# Reading a binding surface: a minibinder against a GAF domain

The binder covers a stretch of strands and loops, bordered by helices, where acidic side chains surround a small hydrophobic patch. This surface belongs to the target, a protein annotated as FOG: GAF domain, from the Terrabacteria group.

Target sequence: MSMIAYIGFNFPIKRNEGDVEHEYEVDYVCPDAEHLNIVKQKHFTTPYIFEILQFANPIWELTDYNKAYSPHNYEKSKKNFLDLCHSLKELLPKGDICEIYICWDGEENEDLEVELKINLNDLQIEAIEIYEKCFIRVEN

Starting binder, 77 residues: NDGGSDDSEEKKKKKLKALRKLAKAVYYTNKALRSALRKVKKSGKDPELAAFLEVLVAIYDFLEKIVAQMIKFVLDQ

Predicted complex (target, then binder):
């Protein structure tokens, strides 16, 4: 069973047409209109929904467990998340938001368990822990 | 344009590009398999097909992990 990271914006974003330089890619949600509709209705206020593809160092491994027991992987996922936040700070107009929801594929209709708020102008990275059923409001 | 150290970084970038394409293809194939499995299970009409799809999903779940480990290995080079 695979985890999914959905991301929502208040404006349509341009596709990445160059080489991928990060361990993530923001792309269109591949094909499940039912799941997209559930995320849109249940979890997000933002209308333009994409997926954060993560190749090796997913942001949901940014956990206290991994910090203690797999610190090498924890640091890679932390770098991946910081790269994402840097890109979002450049992308989002000042005062705008985006929303991230992380769940298992097929569990989009379940209630969130954790809600986080991240300010891109004051990242408190050491206090951030990302799990499944985690909703993240990202503010610029 | 064939500098020694630049060749090594270019080979690493080429490997990562190929592996990330593979990871994306495996990820979306498995997502389609999981969607099919959910629909077959919901119907309740074909338990043999559901069992076959469960095996395919397990294979693709493992393949996702293998490709991720290959990417991690190349990143550490």
């Amino acid at each position: 069973m695979s985890m999914i990271a959905y991301i929502g914006f208040n404006f349509p974003i341009k596709r990445n047409e160059g080489d991928v330089e990060h361990e993530y890619e923001v792309d269109y949600v591949c094909p499940d209109a039912e799941h997209l509709n559930i995320v849109k209705q249940k979890h997000f206020t933002t209308p333009y929904i994409f997926e954060i593809l993560q190749f090796a160092n997913p942001i949901w491994e940014l956990t206290d467990y991994n910090k203690a027991y797999s610190p090498h992987n924890y640091e890679k996922s932390k770098k991946n998340f910081l790269d994402l936040c840097h890109s979002l700070k450049e992308l989002l107009p000042k005062g705008d938001i985006c929303e991230i929801y992380i769940c298992w594929d097929g569990e989009e209709n379940e209630d969130l368990e954790v809600e986080l708020k991240i300010n891109l102008n004051d990242l408190q990275i050491e206090a951030i822990e990302i799990y499944e059923k985690c909703f993240i409001r990202v503010e610029n | 344009n064939d500098g020694g150290s630049d060749d090594s970084e270019e080979k690493k970038k080429k490997k990562l590009k190929a592996l990330r394409k593979l990871a994306k293809a495996v990820y979306y194939t498995n997502k389609a398999l999981r969607s099919a499995l959910r629909k077959v299970k919901k119907s309740g009409k074909d338990p043999e097909l559901a069992a076959f799809l469960e095996v395919l999903v397990a294979i693709y779940d493992f393949l996702e992990k293998i490709v991720a480990q290959m990417i991690k290995f190349v990143l550490d080079q």

The binder's interface positions from 17 to 42 lie on helix 1, and those from 61 to 76 on helix 2. All structures and binding changes here are a model's predictions, not observations. Each trial makes substitutions in the binder and is compared with the running best, initially the starting design.

## Trial 1. What does R20->Q/A68->M/L75->E do to the starting design?

Prediction: The variant is far less likely to bind, by the model. Binder R20 hydrogen-bonds to the target's V20 backbone, pairs with target E23 and rests on target F55; glutamine only grazes F55. Binder M68 adds little, and E75 trades packing on target E23 for a salt bridge to target K76. Neighboring helix 1 salt bridges also disappear, so the damage may be shared.

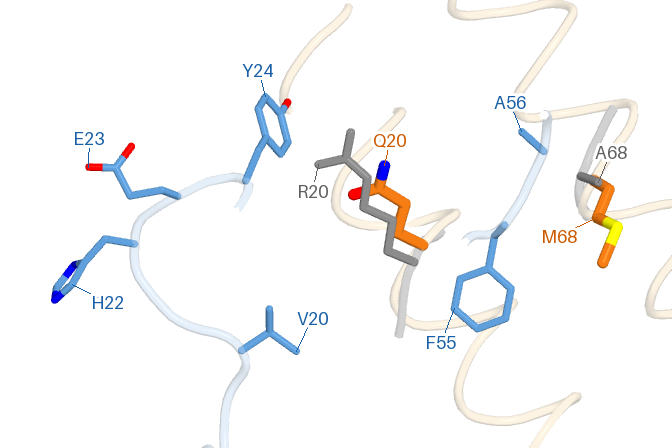
R20->Q and A68->M near target V20, E23, F55 and A56, with old side chains gray, new ones orange and target residues blue. Here and below, any dashes link polar atoms that lie close in one sampled model; some don't hold up in repeat predictions, and the text doesn't count them.

## Trial 2. How does Y27->F/D61->E/A68->P fare?

Prediction: This is computed to be strongly unfavorable, with no reliable placement of the binder. Phenylalanine lacks the hydroxyl that binder Y27 offers target E51, and E61 lengthens a side chain that bonds to the target's M1 backbone. Proline at 68 could distort helix 2, a plausible but untested cause.

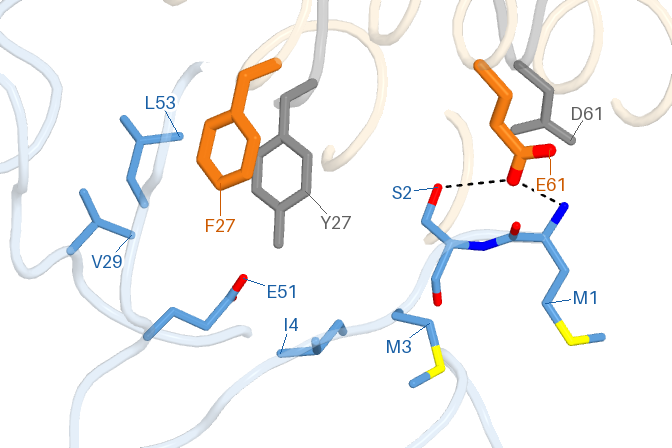
Y27->F and D61->E near target M1, S2, E51 and L53.

## Trial 3. What follows from R34->Q/S35->A/E64->R/D76->S?

Prediction: By the model, the design is less likely to bind. Binder R34 and D76 give up salt bridges to target D105 and K76, respectively, and hydrogen bonds from binder R34 and E64 to target S2 vanish. Binder position 35 barely reaches target D32 either way. New salt bridges elsewhere apparently fail to compensate.

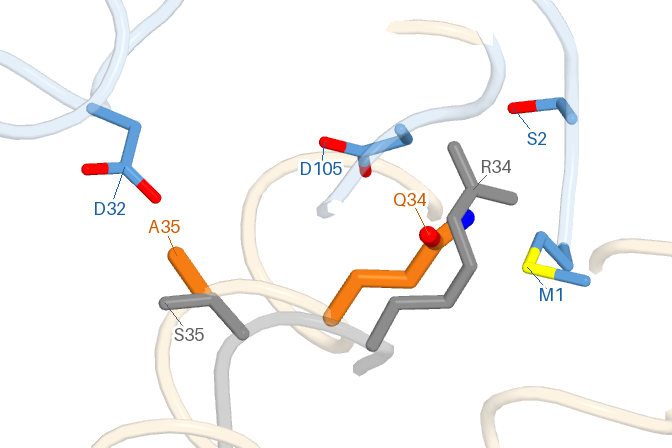
R34->Q and S35->A near target S2, D32 and D105.

## Trial 4. Where does A23->G/Y28->N/R34->Q/K72->E lead?

Prediction: The combination is computed to be unfavorable. Binder E72 gains a hydrogen bond to target N57 and a salt bridge to target K76. Helix 1, however, loses contact: G23 leaves target F55, N28 leaves target L53, and Q34 again cannot pair with target D105. Glycine may also loosen the helix.

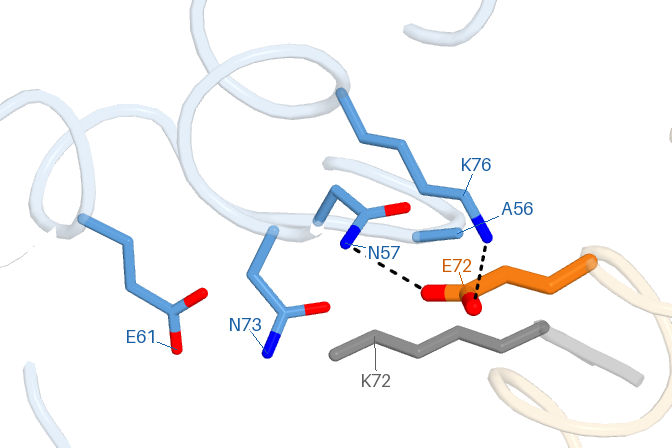
K72->E near target A56, N57 and K76.

## Trial 5. What happens with E64->H/L75->Y/D76->Q?

Prediction: The variant is much less likely to bind, by the model, which finds no dependable pose. These helix 2 substitutions replace a hydrogen-bond partner of target S2, a leucine lying against target E23, and the acid paired with target K76. Without a pose, their effects cannot be separated.

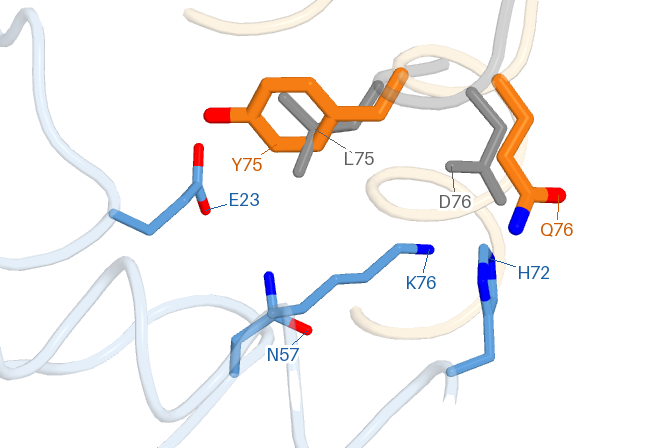
L75->Y and D76->Q, overlaid on the earlier design's pose, near target E23, H72 and K76.

## Trial 6. What difference does K72->R make?

Prediction: It is computed to be favorable. Binder K72 simply rests on target A56. Arginine hydrogen-bonds to that residue's backbone and to target N57, pairs with target E61 and packs against target N73. The charge is unchanged, so the gain probably comes from arginine's reach and its broad hydrogen-bonding tip. This design becomes the running best.

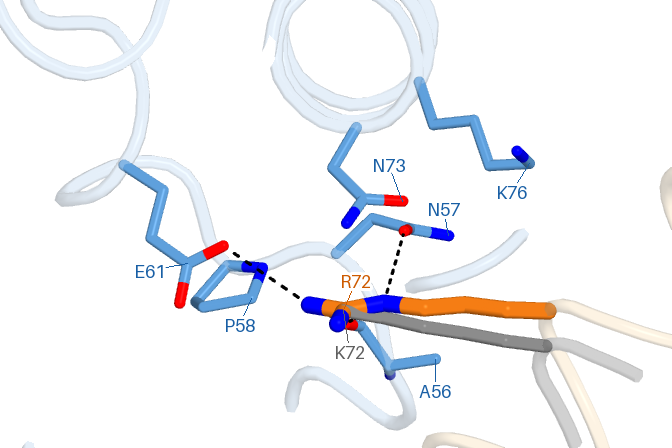
K72->R near target A56, N57, E61 and N73.

## Trial 7. How does Y27->I/S35->Y/D61->E/L75->Q compare?

Prediction: The design is more likely to bind, by the model. Binder I27 gives up the tyrosine's contacts with target E51 and L53 and settles on target F55, a good hydrophobic match. Binder Y35 replaces a hydrogen bond to target D32 with packing on target P31 and D32. On helix 2, E61 keeps the backbone bond to target M1 and adds packing, while Q75 hydrogen-bonds to target N57.

No single substitution can claim the gain, and all four enter the running best. D61->E also appeared in trial 2, a reminder that a group's outcome need not describe each member.

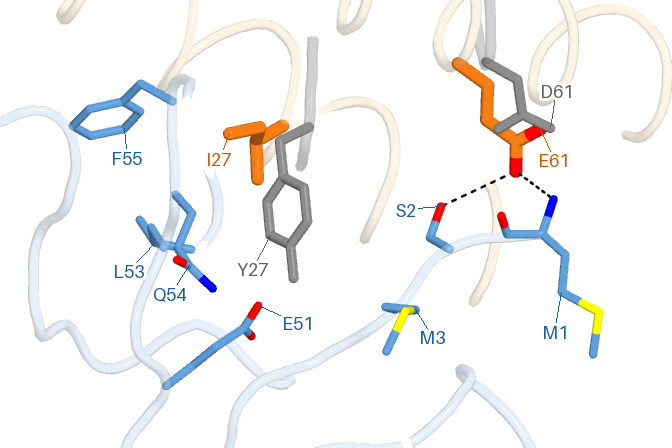
Y27->I and D61->E near target M1, E51, L53 and F55.

## Trial 8. What is the effect of K21->G/K24->M/E61->I?

Prediction: The model finds this design far less likely to bind. Binder G21 loses the salt bridge to target D19. Binder M24 still packs on target L53 and F55 but cannot pair with target E25 and D27, and I61 touches target M1 without bonding to its backbone. Packing alone seems a poor replacement for these polar links.

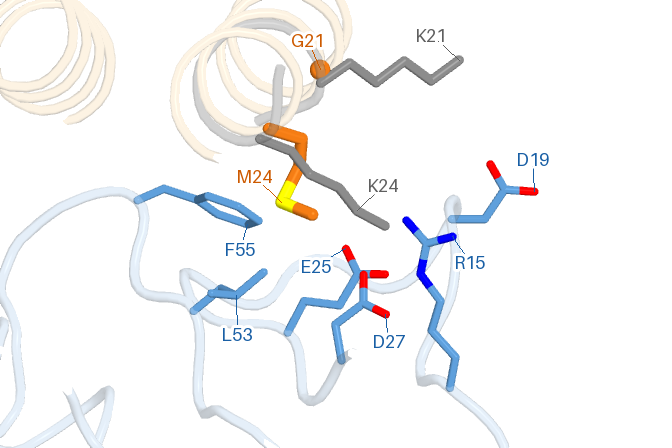
K24->M and K21->G near target D19, E25, D27, L53 and F55.

## Trial 9. What comes of Y35->K/E61->F/R72->L?

Prediction: Together they are computed to be unfavorable. Binder K35 scarcely reaches target P31, where the tyrosine ring lay, and F61 packs on target M1 and S2 but loses the backbone hydrogen bond. Binder L72 leans on target K76. The arginine it replaces makes only faint contacts in the running best's structure, so the trial 6 network is not a constant feature.

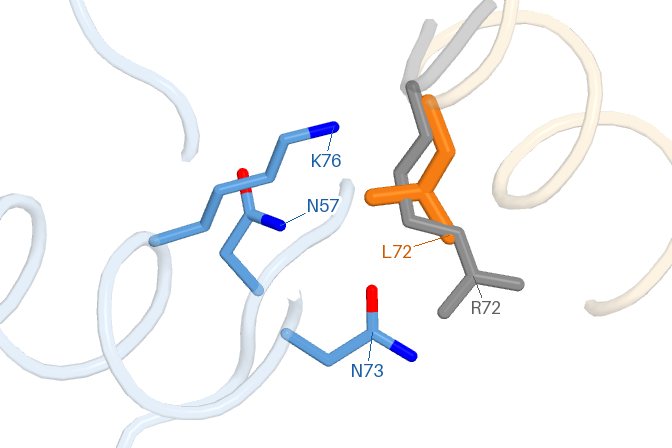
R72->L near target N57, N73 and K76.

## Trial 10. How is R20->N/Y28->I/R34->H/I71->H received?

Prediction: By the model, this variant is less likely to bind. Binder N20 keeps the backbone bonds to target V20 and H22 but drops the salt bridge to target E23. Binder I28 shifts from target D27 and L53 to V29, H34 loses the pairing with target D105, and H71 leaves target F55. Both charge pairing and hydrophobic cover shrink, and either could matter.

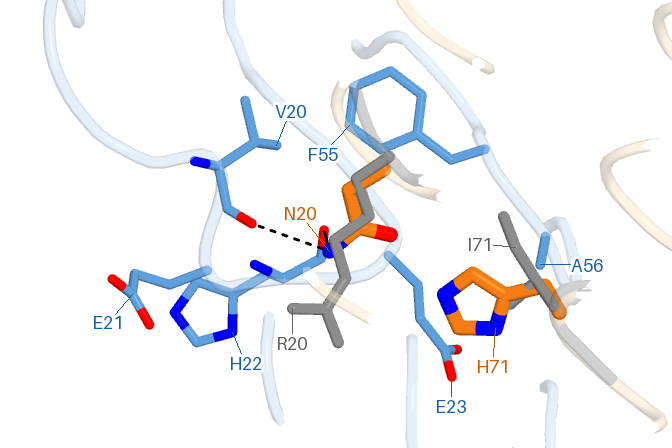
R20->N and I71->H near target V20, H22, E23, F55 and A56.

## Trial 11. What does K17->Y/R20->K/K24->R/E61->K bring?

Prediction: The set is computed to be unfavorable. Binder Y17 trades a salt bridge to target D19 for packing on target V20. Binder K20 pairs with target E25 instead of E23, while R24 keeps target E25 but loses target D27 and L53. Binder K61 retains the backbone bond to target M1 without the packing. Swapping lysine and arginine preserves charge, but not necessarily partners.

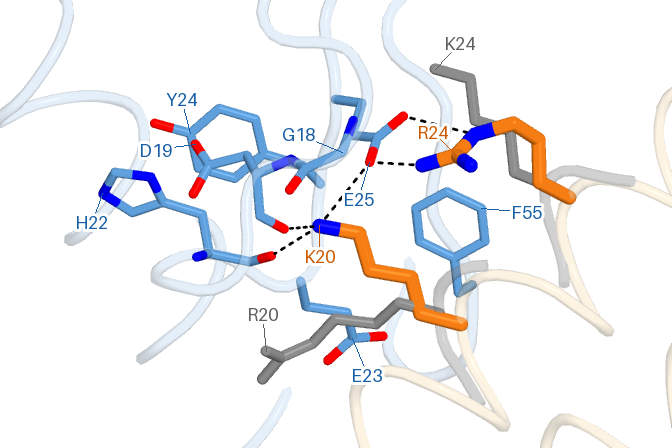
R20->K and K24->R near target D19, E23, E25 and F55.

## Trial 12. How does the design respond to K17->R/A23->S/A32->F?

Prediction: It is more likely to bind, by the model. Binder R17 still packs on target D19 and now forms its salt bridge with target E21. Binder S23 touches target F55 as alanine did, and F32 reaches target P31 from a position that had no steady contact. Each could contribute, and all three are carried into the running best.

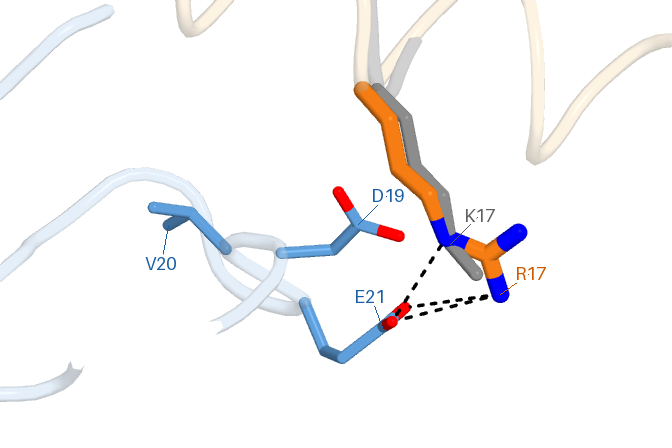
K17->R near target D19, V20 and E21.

## Trial 13. What results from I27->G/E61->Q/D76->L?

Prediction: This is computed to be highly unfavorable, and the binder's position becomes uncertain. Glycine removes the side chain covering target F55 and may weaken helix 1. Binder Q61 neutralizes the acid beside target M1, and L76 can offer no polar link to target H72 or K76.

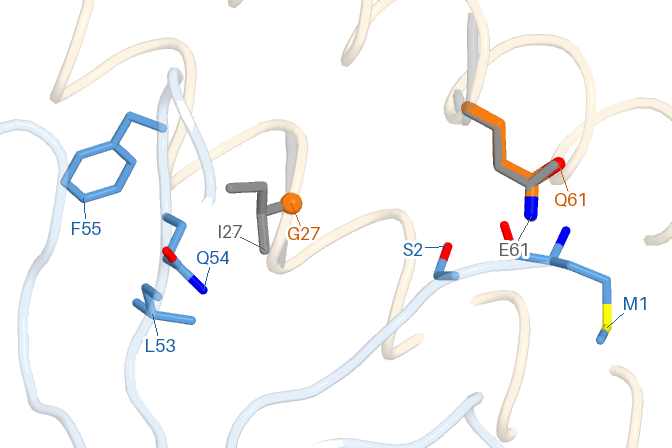
I27->G and E61->Q, overlaid on the earlier design's pose, near target M1, L53 and F55.

## Trial 14. What changes with Y28->A/Y35->N/E61->D?

Prediction: The design is less likely to bind, by the model. All three side chains shrink. Binder A28 loses touch with target D27, C30 and L53, N35 only brushes target P31 and D32, and D61 keeps its backbone bond to target M1 but no longer packs there. Binder F32 also leaves target P31, so reduced surface contact is a reasonable explanation.

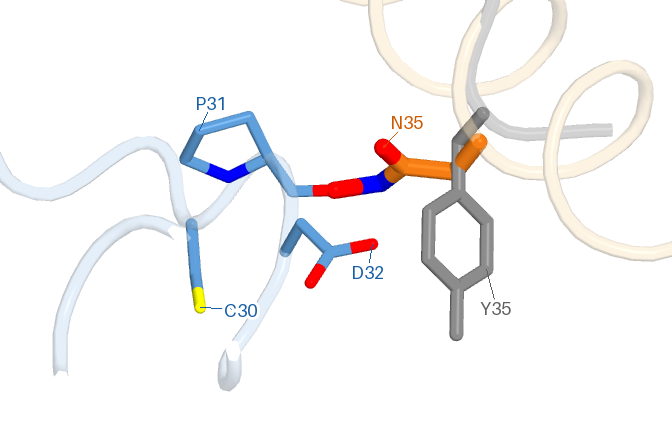
Y35->N near target C30, P31 and D32.

## Trial 15. How does K24->H/F32->D/R72->M turn out?

Prediction: The model finds the variant much less likely to bind and cannot place it with confidence. Mostly neutral histidine replaces the lysine paired with target E25 and D27, and methionine removes the charge facing target E61. Binder D32 adds an acid near an already acidic surface. Poorer charge matching is plausible, though no structure confirms it.

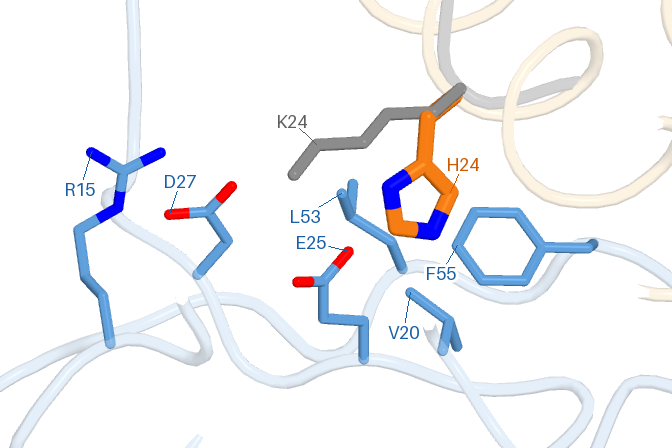
K24->H, overlaid on the earlier design's pose, near target E25, D27, L53 and F55.

## Trial 16. What does F32->T do by itself?

Prediction: It is computed to be roughly neutral. Binder T32 hardly touches target P31, against which the phenylalanine packs. That ring contact therefore seems dispensable, and is unlikely to explain trial 12 alone. The running best keeps F32.

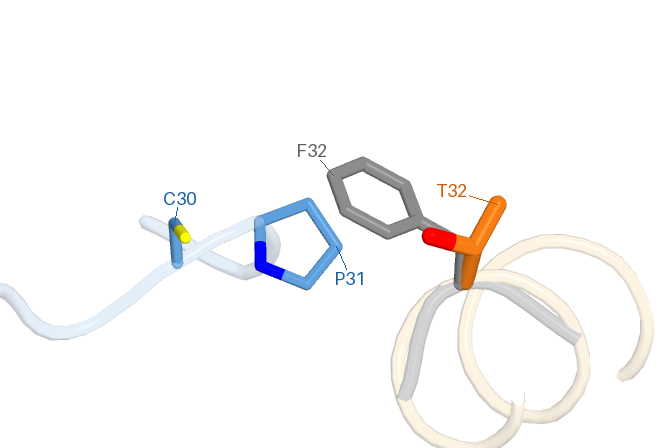
F32->T near target C30 and P31.

## Trial 17. What about Y28->K?

Prediction: The design is about as likely to bind, by the model. Binder Y28 hydrogen-bonds to target D27 and packs on target C30 and L53. Lysine loses that packing and approaches the like-charged target R15, but gains a salt bridge to target D27. These effects may offset each other, and the running best keeps Y28.

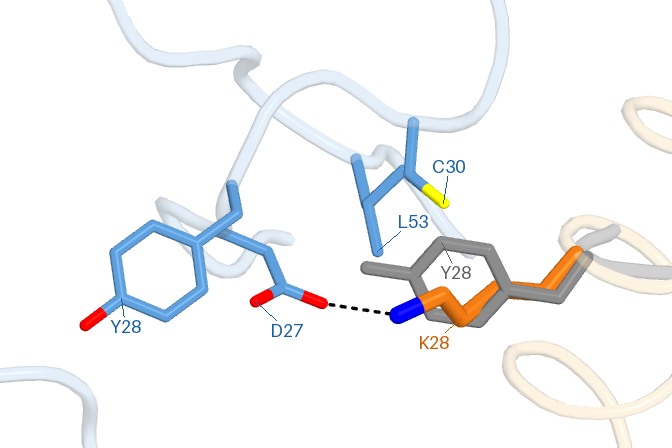
Y28->K near target D27, C30 and L53.

## Trial 18. And what does R20->L do?

Prediction: This too is computed to be about neutral. Binder L20 loses arginine's backbone hydrogen bonds and its salt bridge to target E23, yet still packs on target V20, H22 and F55. Hydrophobic contact may be enough here, which cautions against blaming trials 1, 10 and 11 on that salt bridge alone. The running best keeps R20.

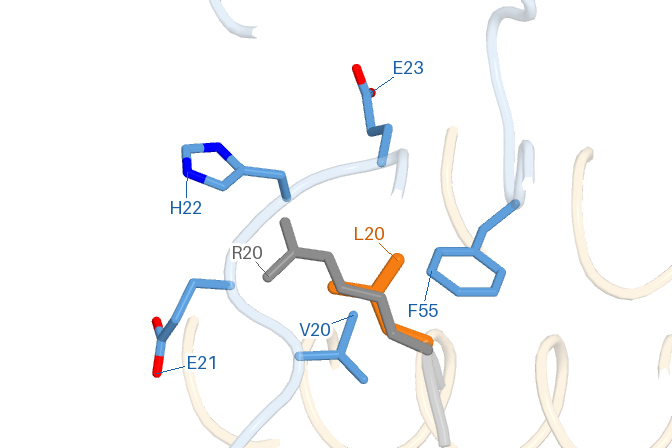
R20->L near target V20, H22, E23 and F55.

## What this target wants from a binder

The overall best is the trial 12 design, carrying K17->R/A23->S/Y27->I/A32->F/S35->Y/D61->E/K72->R/L75->Q. By the model, it is far more likely to bind than the starting design, and its interface is predicted with confidence.

Final sequence: NDGGSDDSEEKKKKKLRALRKLSKAVIYTNKFLRYALRKVKKSGKDPELAAFLEVLVAIYEFLEKIVAQMIRFVQDQ

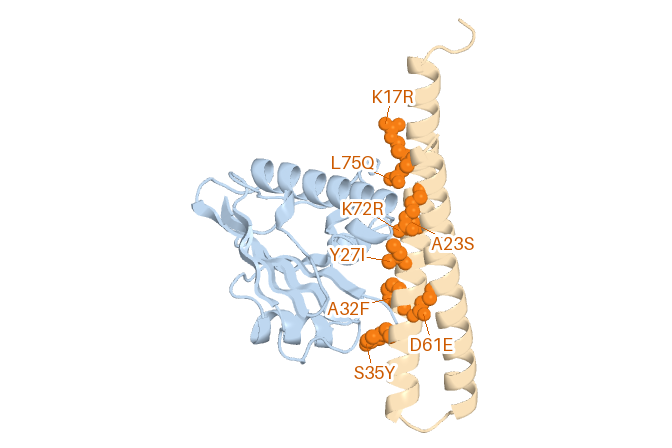
The whole final complex, with the target pale blue, the binder pale orange and side chains that differ from the start as orange spheres.

The predictions favor a positively charged helix 1. Binder R17 and K21 meet target E21 and D19, K24 meets target E25 and D27, K31 meets target E51, and R34 and R38 meet target D105. They also favor hydrophobic cover for target F55, supplied by binder I27 and I71, and a tyrosine at binder 35 against target P31 and D32.

On helix 2, they favor glutamate at 61 beside target M1, arginine at 72 toward target E61, glutamine at 75 near target N57, and aspartate at 76 opposite target K76. Only the gain from K72->R is isolated; the other preferences rest on grouped substitutions or modelled contacts.

Binder positions 20, 28 and 32 have some freedom, accepting leucine, lysine and threonine, respectively, with little predicted change. The predictions argue against combinations that put glycine or proline into the helices, remove the charge at binder 24, 34 or 76, or shrink several contacting side chains at once.